# Mutating an antibody against toxin ParE1/3/4

The target is toxin ParE1/3/4 from Sphingomonas. The site comprises its N-terminal strand, neighbouring strands and nearby helices. The binder is an antibody Fv, numbered sequentially along each chain. Structures and outcomes here are all computed, and none is measured.

Target: MTRSIWSASALADLGDIDRYFQDRSPDFARRVGASAIDAARLLADSPYLGPAFAGEIRKWSIRGTEYFILYRPVPDGVDIVRVMHSRRDTPHES

Starting design: VH: EVQLVESGGGLVQPGGSLRLSCAASGFTSSSSNSHWVRQAPGKGLEWVASIDLGTGTTSYADSVKGRFTISADTSKNTAYLQMNSLRAEDTAVYYCARSIYYIDEDDDGIQRRDYWGQGTLVTVSS VL: DIQMTQSPSSLSASVGDRVTITCRASQSIYYSLAWYQQKPGKAPKLLIYSYSYLQSGVPSRFSGSRSGTDFTLTISSLQPEDFATYYCQQTDLGNGRWTFGQGTKVEIK

Structure prediction before any mutation:
Amino acid sequence: MTRSIWSASALADLGDIDRYFQDRSPDFARRVGASAIDAARLLADSPYLGPAFAGEIRKWSIRGTEYFILYRPVPDGVDIVRVMHSRRDTPHES
Amino acid sequence: EVQLVESGGGLVQPGGSLRLSCAASGFTSSSSNSHWVRQAPGKGLEWVASIDLGTGTTSYADSVKGRFTISADTSKNTAYLQMNSLRAEDTAVYYCARSIYYIDEDDDGIQRRDYWGQGTLVTVSS
Amino acid sequence: DIQMTQSPSSLSASVGDRVTITCRASQSIYYSLAWYQQKPGKAPKLLIYSYSYLQSGVPSRFSGSRSGTDFTLTISSLQPEDFATYYCQQTDLGNGRWTFGQGTKVEIK
Repeated sequence: MTRSIWSASALADLGDIDRYFQDRSPDFARRVGASAIDAARLLADSPYLGPAFAGEIRKWSIRGTEYFILYRPVPDGVDIVRVMHSRRDTPHES
Repeated sequence: EVQLVESGGGLVQPGGSLRLSCAASGFTSSSSNSHWVRQAPGKGLEWVASIDLGTGTTSYADSVKGRFTISADTSKNTAYLQMNSLRAEDTAVYYCARSIYYIDEDDDGIQRRDYWGQGTLVTVSS
Repeated sequence: DIQMTQSPSSLSASVGDRVTITCRASQSIYYSLAWYQQKPGKAPKLLIYSYSYLQSGVPSRFSGSRSGTDFTLTISSLQPEDFATYYCQQTDLGNGRWTFGQGTKVEIK
């Protein structure tokens, strides 16, 4: 049984996306969230599909969006580290 | 079986120090959050501190900031709470907790699971 | 900082009663509100996360709902094992802070 584990930072990233689009395009925010979850399922089954990004961290573009997942392979799946906009490659924003 | 076991509680004088430990077993991922929550006798739950084991980010309640330090040794699967400059109002049962957010293969959305220890008593009295 | 105001502080009820407990957040919290049950001498037990999702193994008589910044825990038909203290809790996922409400003690009438 494969599993994706979501860091608090990755969940916060999803929450920020939802908050930003709440009054602009709530259907798009929902699709980004759903697509991120679908991508995490795919990666949990095939952890090395995404190209290397830094150290053990890998990157996966979320189809149909400008967002990508930073994740790490683990024995039974993946750890989801961040969900970031493609024009921002930094894992942290203040 | 996932277990959390707190240790290090006891009787200490005001101004003293104690170090609490939270040993975890049965965890295989470092992408969880470790928390300390305290409960004074007859009172409600009060969050104390957290550490994100994946990023190392820490946070503290205002009542303990500057006096308490949360840390973790991931090789020992153990979180710590260093408590300095203890006051009578720090007297409480201290719980450690871990929370994870996950999606299993058949889940429709993000799930959450908590694990809690049994608590360790800290008494600050002259 | 987010403040959580929980009410009532205590209530008395009979087996079979519908019990409602309310928690108000000082700011919008969409994804992070949880409800805990605690029995004397025991650690808290997570009942509900994301304001409405039941934790595995929690009976379906427990439910959670939201209206704006007001969150409600409902026990549709109180059982003897439900006499406990209940806490709402929010998580600021950006910094990992937890905030608990003051608690509601549910006692047998």

Binder residues are labelled heavy or light.

## Step 1: heavy D104Y

What does heavy D104Y do in CDR-H3?

Prediction: Binding is much weaker. The aspartate forms a salt bridge with target R3, which neutral tyrosine cannot do. The variant has no reliable pose, so blaming the lost charge is an inference.

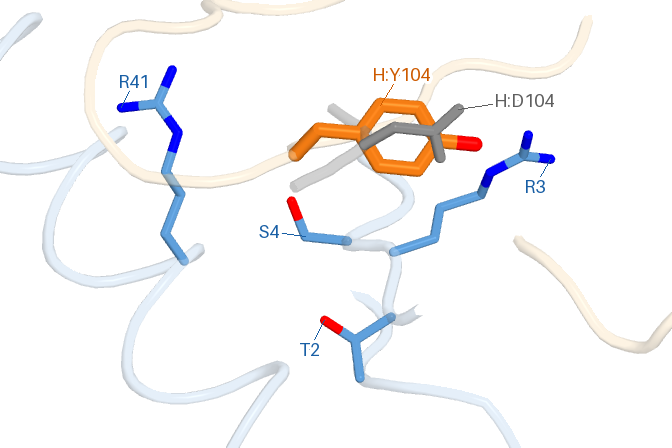
Heavy D104Y, laid onto the earlier pose near target T2, R3, S4 and R41, with the old side chain gray, the new orange and the target blue. Here and below, any dashes link polar atoms that lie close in one sampled model; a bond that most other predictions lack is treated as absent in the text.

## Step 2: heavy Y102I

How does heavy Y102I fare?

Prediction: It is a poorer predicted binder. The tyrosine rests against target R3 and I5, and isoleucine may be too short to span them, though the variant's placement is uncertain.

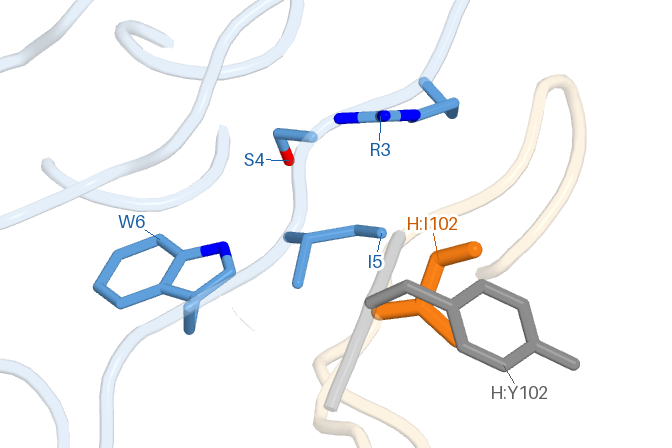
Heavy Y102I near target R3, S4, I5 and W6.

## Step 3: heavy T57S + E105D, light Y30G + S32N

What follows from heavy T57S + E105D with light Y30G + S32N?

Prediction: The modelled interaction gets stronger, and this becomes the best design so far. Only heavy position 105 touches the target consistently. Its glutamate makes a backbone-to-backbone hydrogen bond with target T2; the shorter aspartate also hydrogen-bonds to T2 and adds contact with M1. Both sit near the like charge of target D45. No single mutation can be credited.

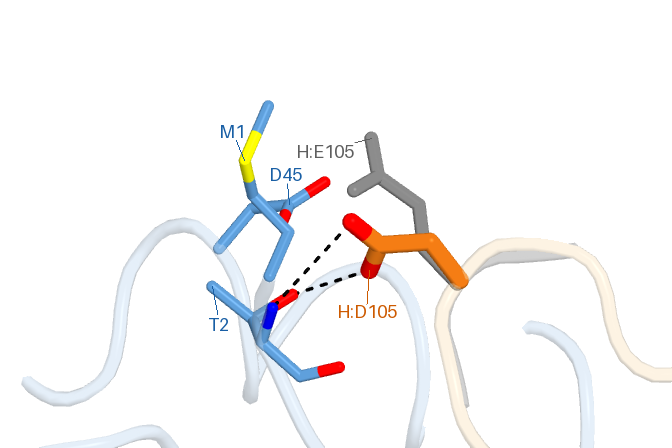
Heavy E105D near target M1, T2 and D45.

## Step 4: heavy Y102H

What happens with heavy Y102H?

Prediction: Binding is far weaker, and no dependable pose emerges. Histidine keeps a ring but is smaller and more polar. Together with step 2, this suggests that target R3 and I5 suit tyrosine's broad face.

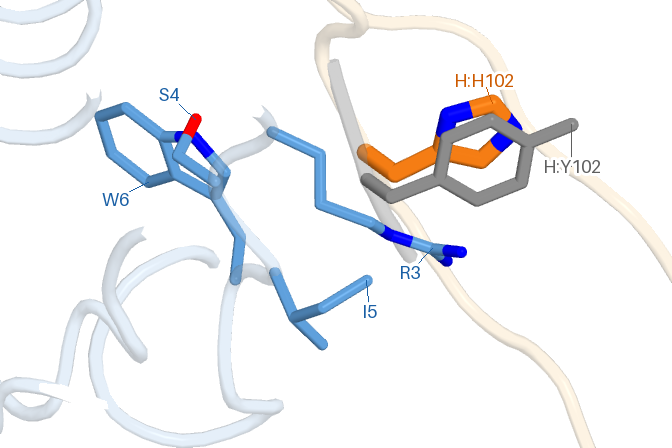
Heavy Y102H near target R3, S4, I5 and W6.

## Step 5: heavy N33I + D52Y + Y101H + D108N

How does the complex respond to heavy N33I + D52Y + Y101H + D108N?

Prediction: The set is predicted to destabilize it greatly. Beforehand, heavy D52 hydrogen-bonds to target S9, while heavy Y101 pairs with the backbone of target W6 and leans on L11. Heavy N33 and D108 only graze target A8 and R41, respectively. With no trustworthy pose, the cause stays open.

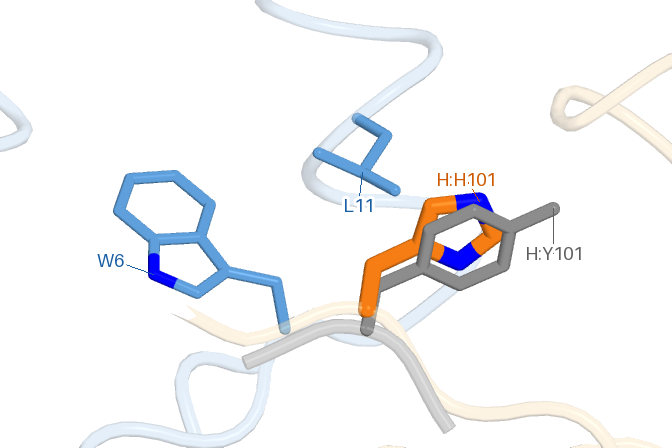
Heavy Y101H, laid onto the earlier pose near target W6 and L11.

## Step 6: heavy S29W

What is the effect of heavy S29W in CDR-H1?

Prediction: Binding is about the same. The serine's hydrogen bond to target D79 disappears, and tryptophan finds no lasting contact. That bond seems dispensable, and serine stays.

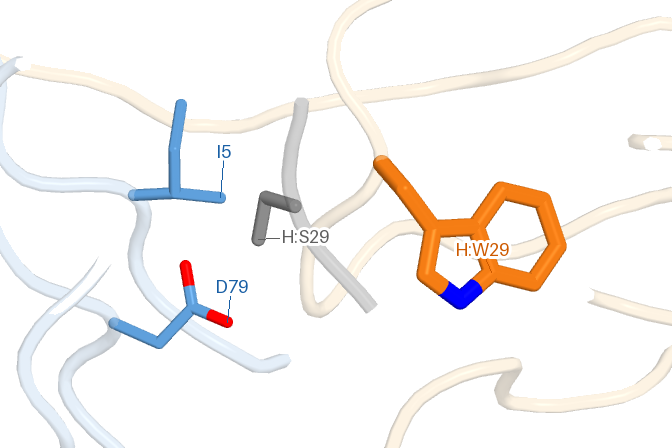
Heavy S29W near target I5 and D79.

## Step 7: heavy D104Y

How does heavy D104Y fare alongside the step 3 mutations?

Prediction: It is again a much poorer predicted binder. The charge that pairs with target R3 is gone, and the variant cannot be placed with confidence.

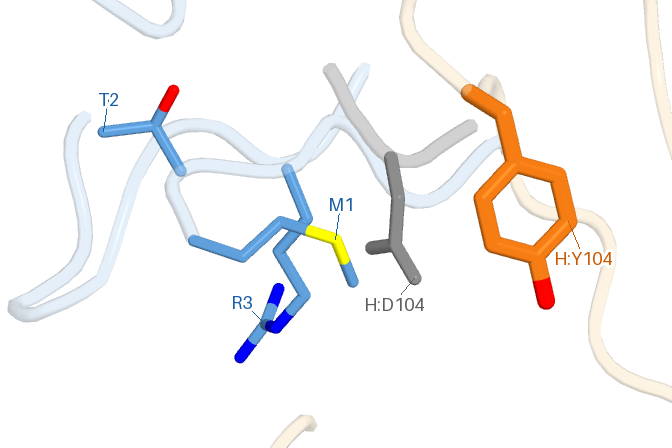
Heavy D104Y near target M1, T2 and R3.

## Step 8: heavy Y101P + I103V + D108S, light G94P

What comes of heavy Y101P + I103V + D108S with light G94P?

Prediction: The modelled interaction gets far weaker, leaving the pose uncertain. Heavy Y101 and I103 pair with the backbone of target W6 and S4, and the isoleucine nestles against target W6, I37 and R41. Proline lacks a backbone NH and valine has less reach, so either could contribute. Heavy D108 and light G94 have only marginal contacts to lose.

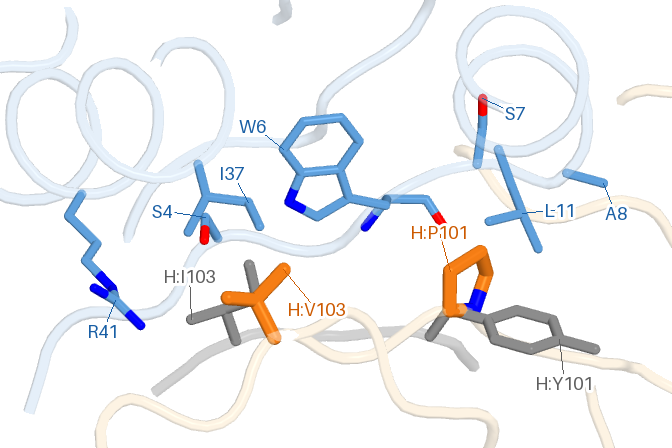
Heavy I103V + Y101P near target S4, W6, L11, I37 and R41.

## Step 9: heavy G54I

What does heavy G54I do in CDR-H2?

Prediction: It is predicted to boost binding greatly and joins the best design so far. Glycine merely brushes target R72. Isoleucine lies against target I5, S7, D79 and V81 and has a backbone hydrogen bond to R72, apparently covering a partly hydrophobic patch. Heavy D52 gains contact with target S7 and a hydrogen bond to the A8 backbone, while heavy S29 and S31 let go of target D79.

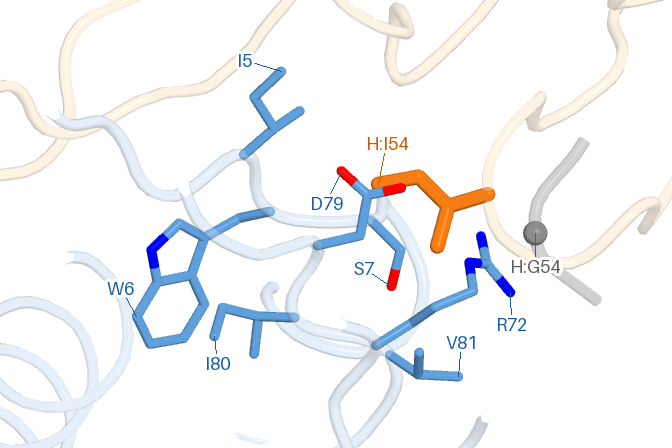
Heavy G54I near target I5, S7, R72, D79 and V81.

## Step 10: heavy D104Y

With heavy I54 present, what does heavy D104Y do?

Prediction: Binding is much weaker. This time the contacts can be read: tyrosine lies against target M1 and R3 without a salt bridge, and heavy Y102 loses contact with R3. New hydrogen bonds from heavy S29 to target R3 and heavy S31 to target D79 apparently cannot compensate.

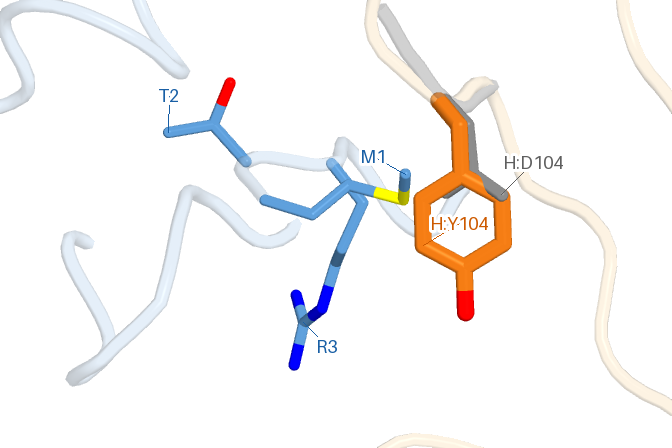
Heavy D104Y near target M1, T2 and R3.

## Step 11: heavy D52E + I54S + G109L + R113M

What results from heavy D52E + I54S + G109L + R113M?

Prediction: This is a far poorer predicted binder, with no settled pose. The set alters both CDR-H2 residues that gain contacts in step 9. It also adds bulk at heavy G109, which skims target I37 and R41, while heavy R113 has no consistent contact. Their separate effects are unresolved here.

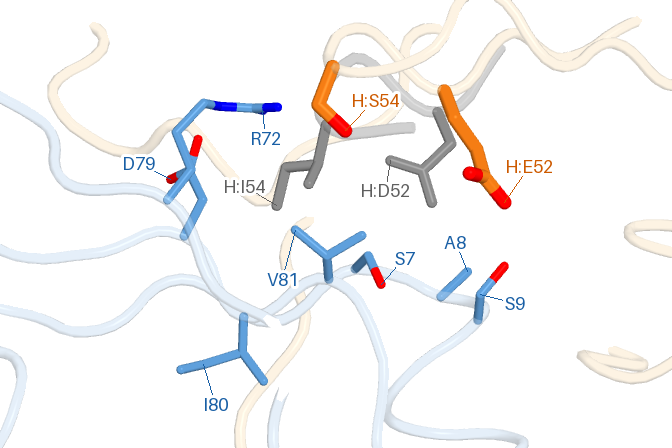
Heavy I54S + D52E, laid onto the earlier pose near target S7, A8, R72, D79 and V81.

## Step 12: heavy S32Y

How does heavy S32Y affect the complex?

Prediction: Binding is essentially unchanged, and the mutation is not kept. Serine lightly touches target I5 and W6, whereas tyrosine holds no contact. Heavy S31 regains its hydrogen bond to target D79 without evident benefit.

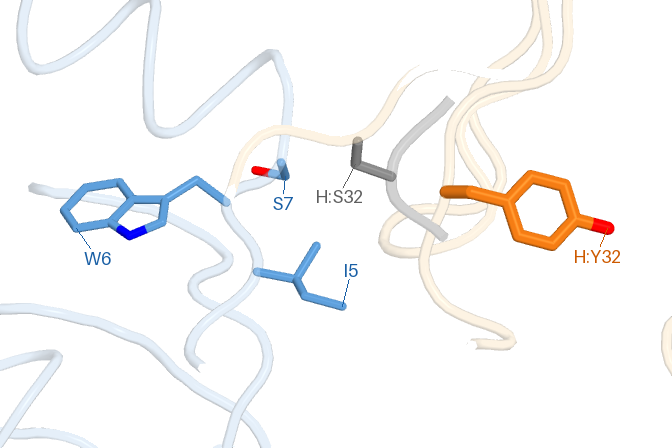
Heavy S32Y near target I5, W6 and S7.

## Step 13: heavy I54S

What does heavy I54S do alone?

Prediction: It is predicted to diminish binding sharply. Serine only grazes target S7 and R72, leaving the patch that isoleucine covers. Heavy D52 loses its hold on target S7 and A8, and heavy I100 on target I5. Nonpolar bulk here seems to support neighbouring contacts too.

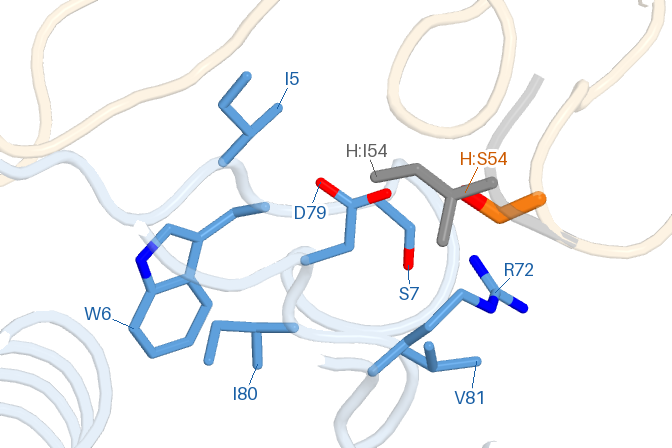
Heavy I54S near target I5, S7, R72, D79 and V81.

## Step 14: heavy S30D + D104K + D107E + I110L

How does heavy S30D + D104K + D107E + I110L fare?

Prediction: The modelled interaction gets much weaker. Heavy K104 replaces the salt bridge with a positive charge near target R3, and heavy D30 drops a hydrogen bond to the similarly acidic target D79. Heavy E107 loses the backbone hydrogen bond to target R41, and heavy L110 keeps target W6 and I37 but misses L11. Charge mismatch is a plausible, unisolated cause.

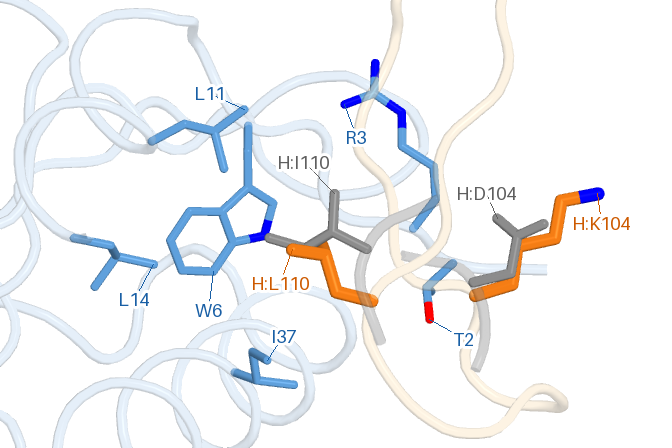
Heavy I110L + D104K near target R3, W6, L11 and I37.

## Step 15: light W98Y

What happens with light W98Y in CDR-L3?

Prediction: It is predicted to stabilize the complex and is carried forward. Tryptophan has no lasting contact and tyrosine only brushes target A8, but light D92 gains a salt bridge with target R19. The smaller ring may let the loop settle differently. Meanwhile, heavy D52 loses contact with target S7, and heavy I54 with target I5.

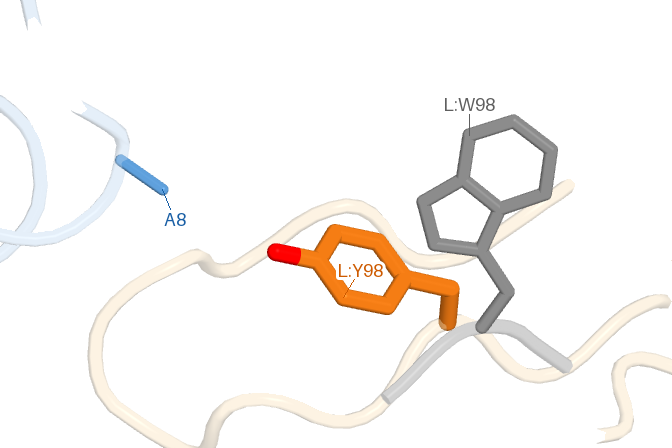
Light W98Y near target A8.

## Step 16: heavy D52E + D108Q + I110L, light G94W

What follows from heavy D52E + D108Q + I110L with light G94W?

Prediction: Binding is far weaker. Heavy E52 preserves the hydrogen bonds to target A8 and S9, and light W94 gains a hold on target A12. However, heavy L110 keeps target W6 while losing L11 and I37, and heavy Q108 loses faint contacts. Heavy S30 and S32 also lose hydrogen bonds to target D79 and W6. The losses seem to outweigh the gains, but no one mutation can be blamed.

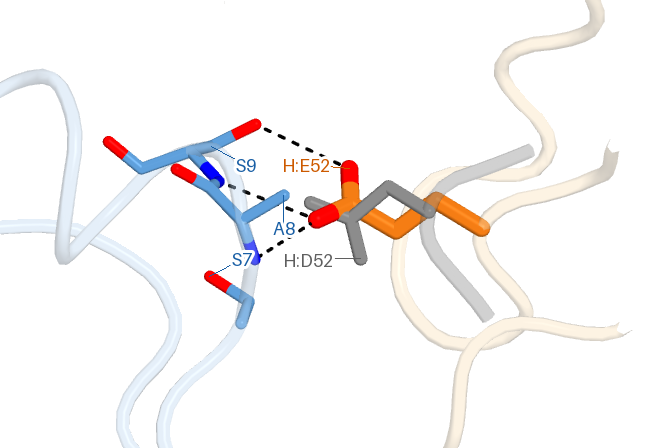
Heavy D52E near target S7, A8 and S9.

## Step 17: heavy I110G

What is the effect of heavy I110G?

Prediction: It is a poorer predicted binder. Isoleucine covers target W6, L11 and I37, and glycine has no side chain to do so, which probably leaves this hydrophobic cluster exposed. Heavy D52 also loses packing against target A8.

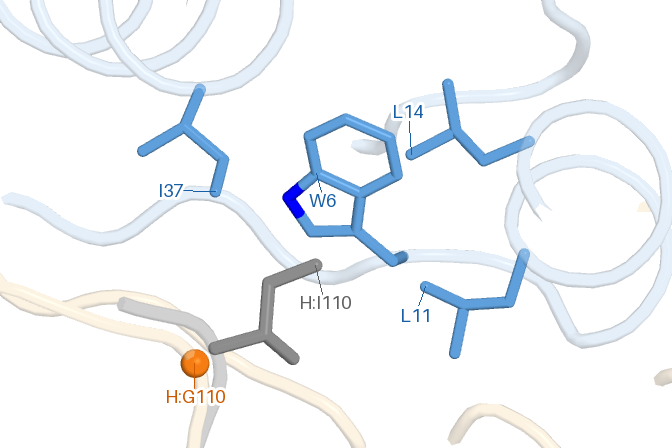
Heavy I110G near target W6, L11, L14 and I37.

## What this target wants

The best design is that of step 15, a far better predicted binder than the start. It carries heavy G54I + T57S + E105D and light Y30G + S32N + W98Y.

Final design: VH: EVQLVESGGGLVQPGGSLRLSCAASGFTSSSSNSHWVRQAPGKGLEWVASIDLITGSTSYADSVKGRFTISADTSKNTAYLQMNSLRAEDTAVYYCARSIYYIDDDDDGIQRRDYWGQGTLVTVSS VL: DIQMTQSPSSLSASVGDRVTITCRASQSIGYNLAWYQQKPGKAPKLLIYSYSYLQSGVPSRFSGSRSGTDFTLTISSLQPEDFATYYCQQTDLGNGRYTFGQGTKVEIK

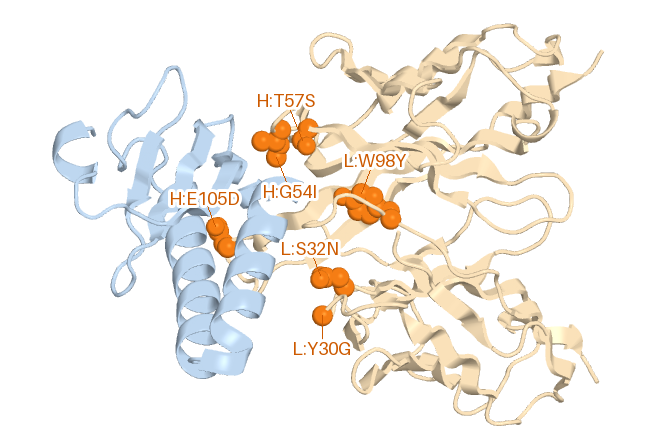
The final complex, target pale blue and binder pale orange, with side chains that differ from the start as orange spheres.

The predictions favor a CDR-H3 that pairs with the target's N-terminal strand, with heavy Y101, I103 and D105 bonding to the backbone of target W6, S4 and T2. At target R3, they favor a negative charge from heavy D104 and a broad ring from heavy Y102.

They also favor nonpolar cover on two patches: heavy I54 against target S7, D79 and V81, and heavy I110 against target W6, L11 and I37, joined by heavy I103 and light L93. Polar contacts complete the interface, including heavy D52 with target A8 and S9, and light D92 with target R19, a pairing that appears with light Y98.

The predictions argue against removing the charge at heavy 104 or shrinking heavy 54, 102 or 110. Large aromatics at heavy 29 or 32 bring no predicted gain.